The target is a HigA family addiction module antidote protein.

Target sequence: MTTIQGVDPKMIANNLEPAFPTHPGVILKEEIEYRGISQCKLAEQMGIAYSALNEILNGRRPLTEKTALLFEAALGVEVEPLLSLQTRFNIRKMREDVLFQERLNSIRVVYHVNK

Starting binder sequence: SDEDLRERLRLILQLAIAISDGAPPAEILRILQAMYAFAKRTGDEHLIAFAEEQAREHGFSVEELDQN

Here is the predicted structure of the unmutated complex.
Amino acid sequence: MTTIQGVDPKMIANNLEPAFPTHPGVILKEEIEYRGISQCKLAEQMGIAYSALNEILNGRRPLTEKTALLFEAALGVEVEPLLSLQTRFNIRKMREDVLFQERLNSIRVVYHVNK
Amino acid sequence: SDEDLRERLRLILQLAIAISDGAPPAEILRILQAMYAFAKRTGDEHLIAFAEEQAREHGFSVEELDQN
């Protein structure tokens, strides 16, 4: 008789955990490489500093509403999915921040909404 | 074409968001099937390979990917 011991957490979840949300800049980086567009030329056409573009495309700088609109003009990408993915990335990053999670866990629910 | 480039990106972003949301396997597969069909229609060998790799990472066979 096998109870719950037939299950090894490492074996069940190994390499099958949901991927960390992809930073939208990484998708754009692959897209401009696919299209043959240099980061330098793209930054020039968007009117932003090369370093700012490079940081966004490498997932080190958040994509903002302004830069999403610039990407839409340059590449034809839809703004809302880009911003939506950035938000998902930011939230997951915060959920993995141990110190921030400790603070969240200390927050007490101080009222009950009774409908 | 420009419309094809836009659709390519839309599908990639749609997949990324669904994965981020922890969408059910059936939804992931439907997006991948749409992407695979689009890639084959447009002759996009890079997107074909991407869809096949994504299918394997999520536990789907190429045969499942090639169904409508």

Every structure here is computed, and every verdict on binding comes from a predicted score for the interface, with nothing measured.

The first mutant gives the binder leucine in place of Arg10, which lies in helix 1 against target Glu78, and glutamine in place of His46, which rests on target Tyr34 from helix 3. It scores above the starting design and becomes the parent sequence. Leu10 still meets Glu78, while Gln46 only grazes Tyr34. The binder shifts, and its Arg6 now reaches Glu78 and hydrogen-bonds to the backbone of target Gly76, which may account for the gain.

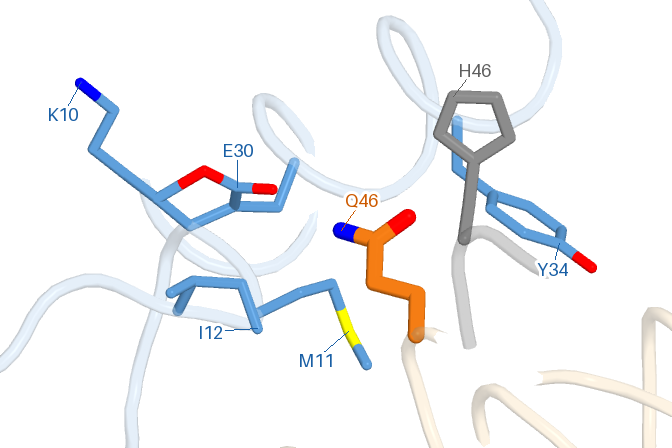
Glutamine (new, orange) in place of His46 (old, gray), with Tyr34 and Glu30 among the target residues (blue). In every panel, a dashed line is a polar contact in that particular model; the text goes by what most predictions agree on, which may be fewer bonds.

Next come arginine in place of Leu10, beside target Glu78, and histidine in place of Gln46, at the edge of target Tyr34. Off the interface, histidine replaces Phe38 and lysine replaces Arg41. The mutant scores about level with the parent sequence, which stays. His46 settles back on Tyr34, and binder Arg6 loses its salt bridge to Glu78. Since this reverses both earlier edits at no clear cost, neither looks essential.

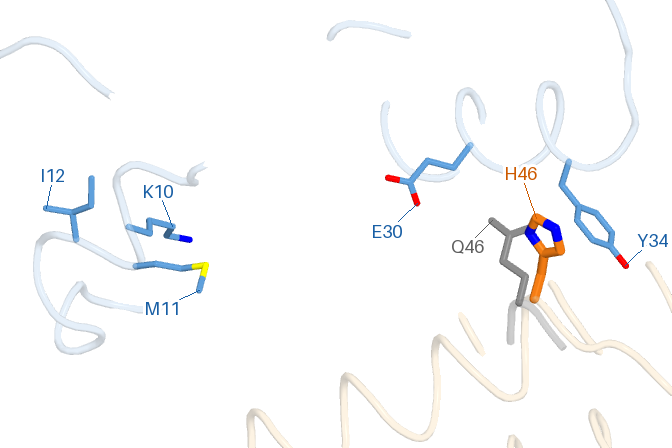
Histidine in place of Gln46, near target Tyr34 and Glu30.

Binder Asp21 forms a salt bridge with target Arg88, while Phe50 in helix 3 has no lasting contact. With asparagine in place of Asp21 and tryptophan in place of Phe50, the mutant scores far below the parent sequence. Asn21 hydrogen-bonds to Arg88 without the charge pairing, and Trp50 meets target Ala13 and Leu16. The binder moves, parting its Ile12 from target Ile27. Either the lost charge or the added bulk could be responsible.

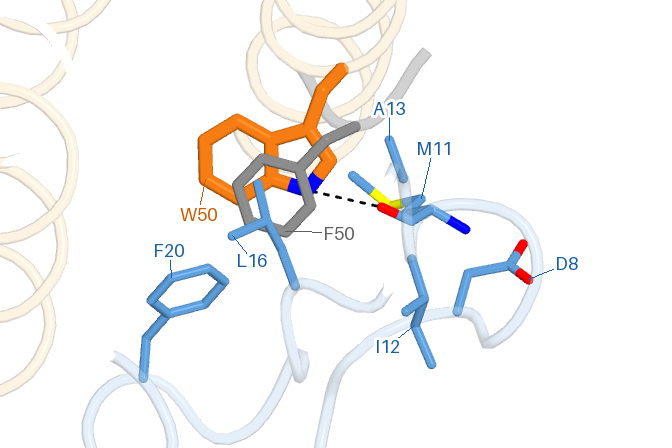
Tryptophan in place of Phe50, with target Ala13, Leu16 and Phe20.

This mutant has glutamine in place of Leu9, which touches target Glu31 and Val77, alanine in place of Ser20, next to target Pro21, and lysine in place of the noncontacting Glu57. A weaker binder is expected. Gln9 keeps the same neighbors, and Ala20 now lies against target Arg88. A polar amide probably suits the surface of Val77 less well than leucine does.

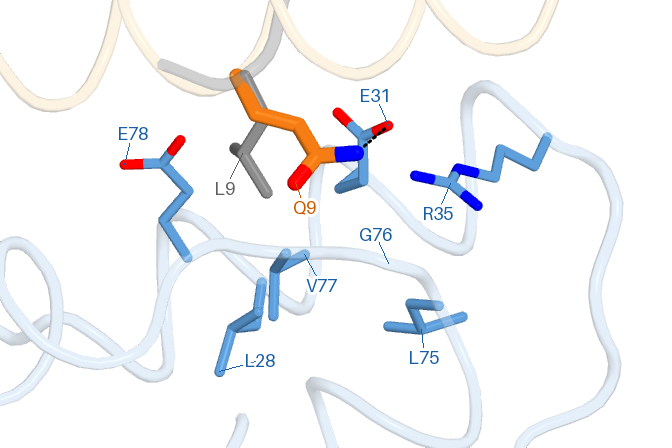
Glutamine in place of Leu9, near target Glu31 and Val77.

Binder Leu13 nestles among target Ile27, Pro81 and Leu82. Arginine takes its place, while glutamate replaces both Asp21, paired with target Arg88, and Asp44, a loop residue hydrogen-bonded to target Tyr34. Asparagine replaces the noncontacting His58. The mutant scores far below the parent sequence. No reliable binding arrangement emerges, plausibly because a long, charged side chain cannot settle into that hydrophobic patch.

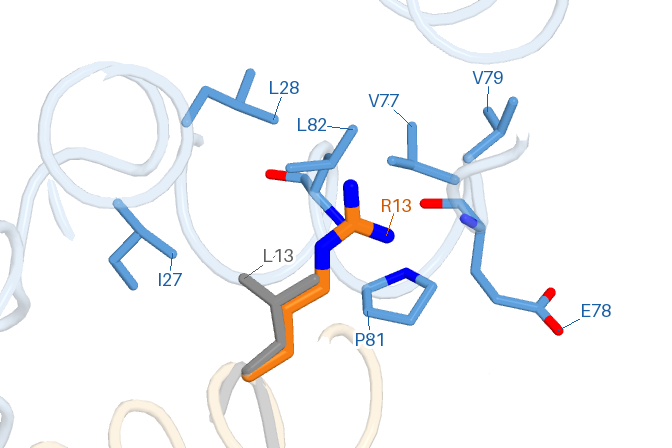
Arginine in place of Leu13, laid onto the parent's pose beside target Ile27, Pro81 and Leu82.

Another mutant puts asparagine in place of Leu13 at the same patch, and threonine in place of Glu53, which stands clear of the target. It is expected to bind more weakly. Asn13 keeps target Pro81 but loses Ile27 and Leu82, suggesting that the site needs leucine's reach and nonpolar surface.

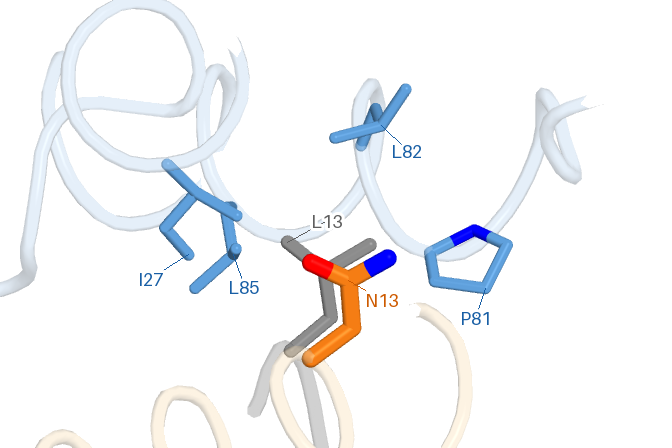
Asparagine in place of Leu13, with target Ile27, Pro81 and Leu82.

Helix 1 now receives lysine in place of Arg6, leucine in place of Arg8, glutamate in place of Leu13 and methionine in place of Ile19. The arginines pair with target Glu78 and Glu31 respectively, Leu13 fills the hydrophobic patch, and Ile19 brushes target Pro18 and Ala19. The result is expected to be a much weaker binder. Its placement is uncertain. Burying a charge at 13 and removing the charge at 8 are both likely costs.

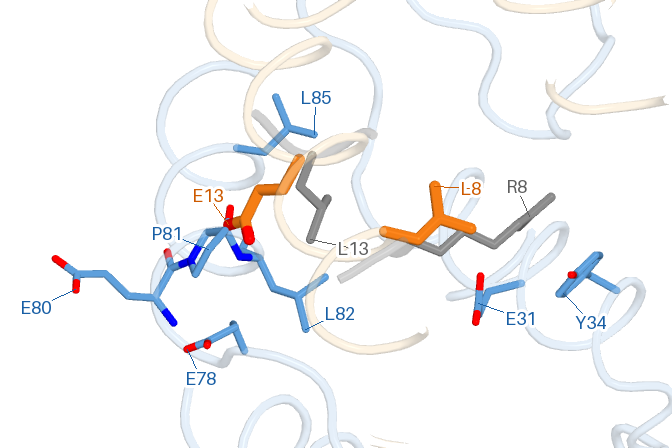
Glutamate in place of Leu13 and leucine in place of Arg8, laid onto the parent's pose near target Leu82, Glu31 and Tyr34.

Binder Ile17 lies across target Pro81, Leu85 and Arg88. Glycine replaces it, alongside asparagine in place of Arg6, glutamate in place of Asp21 and isoleucine in place of Gln46, whose target partners include Glu78, Arg88 and Tyr34 respectively. This mutant scores far below the parent sequence. Glu21 preserves the salt bridge, but Asn6 turns to target Arg35, Ile46 loses contact and Gly17 only skims Leu85 and Arg88. Glycine probably leaves a gap and may also loosen the helix.

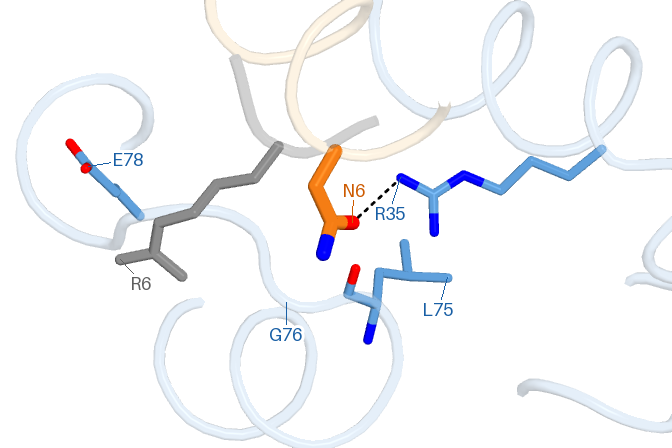
Asparagine in place of Arg6, near target Arg35, Gly76 and Glu78.

Glutamine goes in place of Arg8, which pairs with target Glu31 and leans on Tyr34, and valine in place of the noncontacting Leu15. The expectation is a weaker binder. Gln8 keeps Tyr34 but offers Glu31 only a hydrogen bond, and binder Ala16 loses target Leu85. The missing charge is a reasonable explanation, though valine is also a poorer helix former than leucine.

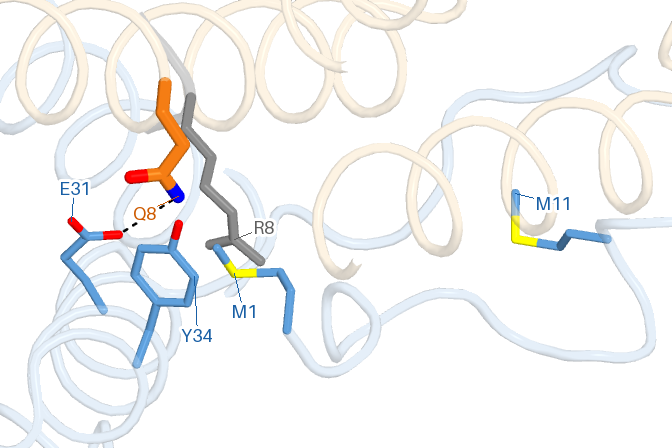
Glutamine in place of Arg8, with target Glu31 and Tyr34.

The next mutant carries asparagine in place of Ile12, which rests on target Ile27, and phenylalanine in place of Ile19, loosely beside target Pro18 and Ala19. It scores below the parent sequence. Phe19 makes a backbone hydrogen bond with Ala19, but Asn12 scarcely reaches Ile27. The new bond may not repay the lost hydrophobic contact.

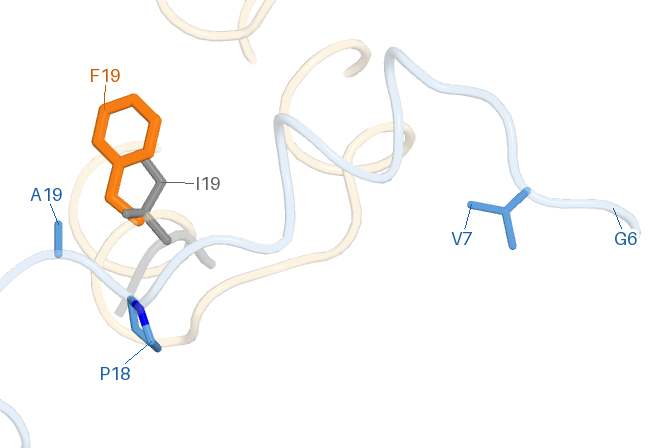
Phenylalanine in place of Ile19, near target Pro18 and Ala19.

Methionine in place of Ser20, the neighbor of target Pro21, comes with arginine in place of both Glu45 and Glu53, noncontacting residues of helix 3. This mutant is expected to be a stronger binder and becomes the parent sequence. Met20 spans target Pro21, Arg88 and Arg92, while Arg53 just brushes target Lys10. A shift brings binder Ile12, Leu15 and Ala16 onto target Phe20. The added nonpolar contact probably helps, although the charge changes may contribute.

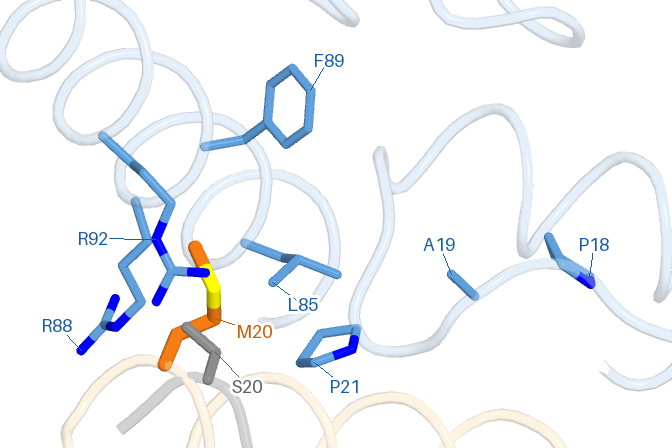
Methionine in place of Ser20, among target Pro21, Arg88 and Arg92.

Histidine now stands in place of Arg6, the partner of target Glu78, and lysine in place of Leu9, beside target Glu31 and Val77. Valine replaces Asp44, which hydrogen-bonds to target Tyr34, and isoleucine replaces the noncontacting Glu57. The mutant scores far below the parent sequence, and the prediction cannot place it reliably. Lost polar anchors and a charge next to Val77 could all matter.

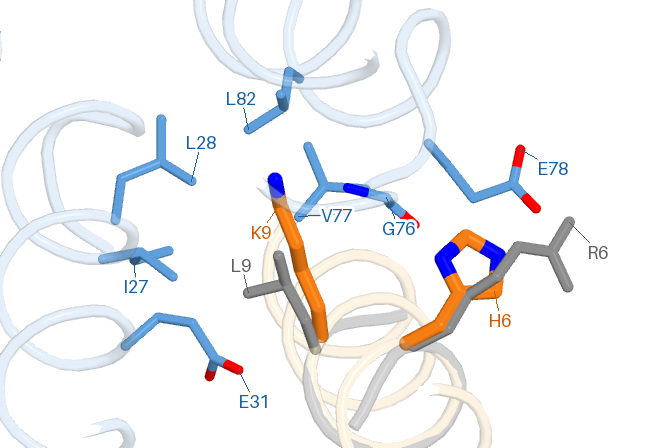
Lysine in place of Leu9 and histidine in place of Arg6, laid onto the parent's pose near target Glu31, Val77 and Glu78.

Serine returns in place of Met20, which contacts target Pro21, Arg88 and Arg92. Histidine replaces Gln46 and glutamate replaces Arg53, which lightly touch target Tyr34 and Lys10 respectively. A weaker binder is expected. Ser20 hardly reaches Arg88, and binder Ile12, Leu15 and Ala16 leave target Phe20. Since Arg45 is still present, this points to Met20, possibly with Arg53, as the source of the earlier gain.

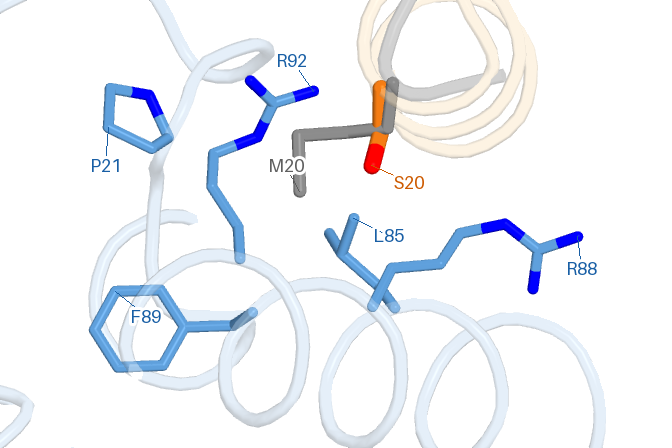
Serine in place of Met20, with target Pro21, Arg88 and Arg92.

Here lysine goes in place of Leu10, against target Glu78 and Pro81, and asparagine in place of Ile17, against target Pro81, Leu85 and Arg88. Leucine replaces Met20, also by Arg88, and methionine replaces Gln54, at the fringe of target Phe20. The mutant scores far below the parent sequence. Leu20 broadens its contacts, Met54 meets Phe20, and Asn17 hydrogen-bonds to target Ser84 and nearby backbone. However, Lys10 only grazes Glu78, and binder Arg6 loses its salt bridge there. Those new bonds may be a poor trade for isoleucine's nonpolar bulk.

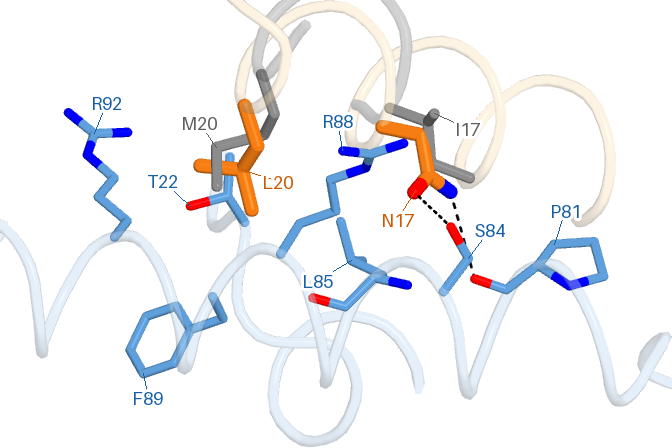
Leucine in place of Met20 and asparagine in place of Ile17, near target Ser84, Leu85, Arg88 and Phe89.

Binder Leu5 lies against target Tyr34 and Arg35, Arg6 pairs with target Glu78, and Leu9 touches target Glu31 and Val77. Lysine, isoleucine and arginine take their respective places, with leucine in place of the noncontacting Glu57. The mutant is expected to be a far weaker binder. No dependable complex is predicted, probably because charges now occupy hydrophobic positions while the salt bridge is gone.

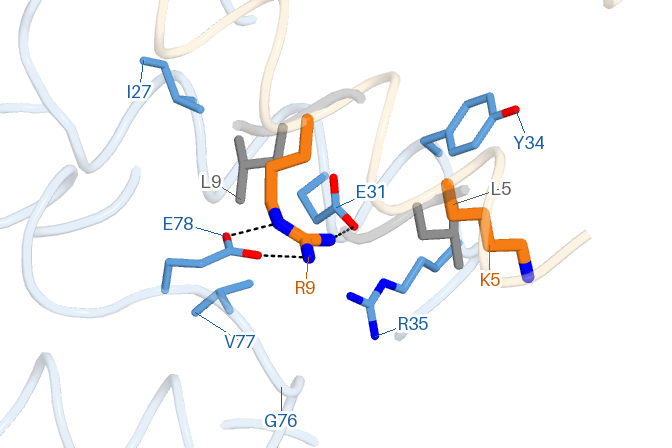
Arginine in place of Leu9 and lysine in place of Leu5, laid onto the parent's pose near target Tyr34, Arg35 and Val77.

Phenylalanine in place of Leu9, by target Glu31 and Val77, is combined with valine in place of Ile12, on target Phe20, and asparagine in place of Arg53, near target Lys10. It scores far below the parent sequence. Phe9 additionally reaches target Ile27, Leu28 and Leu82, and Asn53 meets target Pro9, but binder positions 12, 15 and 16 lose Phe20. The larger ring may displace helix 1, or valine may be too short.

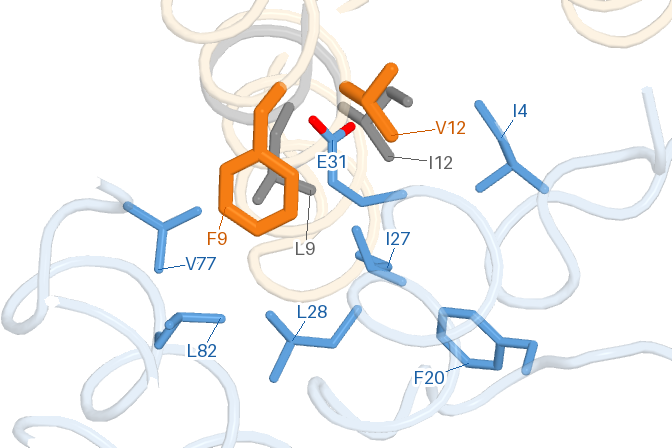
Phenylalanine in place of Leu9 and valine in place of Ile12, with target Phe20, Ile27, Leu28 and Val77.

Aspartate goes in place of Leu13, amid target Ile27, Pro81 and Leu82, with histidine in place of Asp21, the partner of target Arg88, and phenylalanine in place of the noncontacting Glu57. A much weaker binder is expected. The model finds no convincing placement, as with the other charged residues at 13, so burying a charge is again the likely problem.

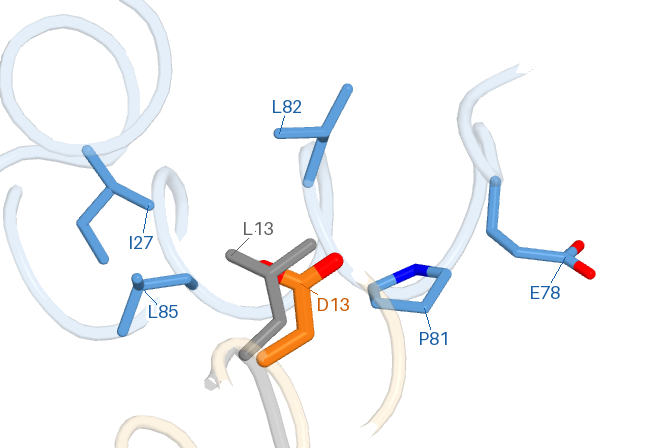
Aspartate in place of Leu13, laid onto the parent's pose by target Ile27, Pro81 and Leu82.

Methionine goes in place of Phe50, which now rests on target Phe20. Away from the interface, lysine replaces Arg41 and serine replaces Thr42 in helix 2, and proline replaces Ser61 in a loop. The mutant scores above the parent sequence and is carried forward. Met50 keeps Phe20, binder Met20 trades target Pro21 for Thr22, and Gln46 settles on target Tyr34. These small changes do not clearly explain the gain.

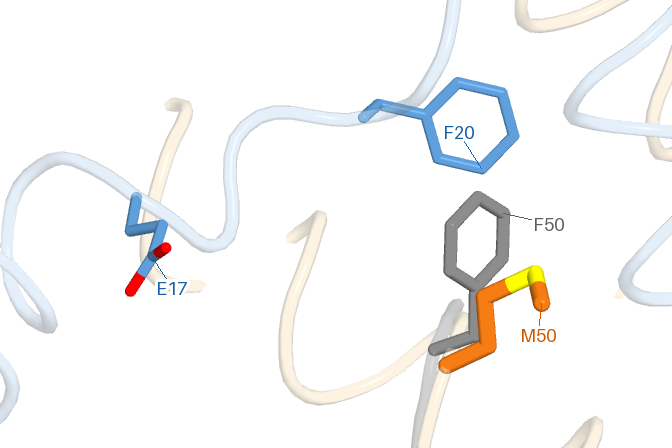
Methionine in place of Phe50, with target Glu17 and Phe20.

That mutant is the best overall, scoring far above the start with a confidently predicted interface. It retains Leu10, Met20, Lys41, Ser42, Arg45, Gln46, Met50, Arg53 and Pro61 from the edits.

Final binder sequence: SDEDLRERLLLILQLAIAIMDGAPPAEILRILQAMYAFAKKSGDRQLIAMAERQAREHGFPVEELDQN

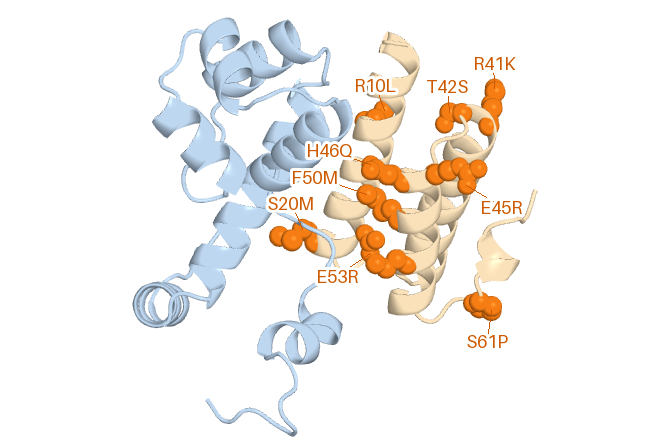
The final complex, with the target pale blue, the binder pale orange and side chains that differ from the start as orange spheres.

The predictions favor a binder whose first helix presents an aliphatic face: Leu9 against target Val77, Ile12 against Ile27, Leu13 among Ile27, Pro81 and Leu82, and Ile17 over Leu85. They also favor a long nonpolar side chain such as Met20 reaching target Arg88, Phe89 and Arg92, with binder Leu15, Ala16 and Met50 gathered around target Phe20.

At the edges, the favored designs pair binder Arg6, Arg8 and Asp21 with target Glu78, Glu31 and Arg88 respectively, and keep binder Leu5 and Asp44 on target Tyr34. Positions 10 and 46 appear more tolerant. Because edits always came in groups, individual preferences remain inferences, but the predictions argue against polar or charged residues at 9, 12, 13 and 17, glycine at 17, and larger rings at 9 or 50, even when these add contacts.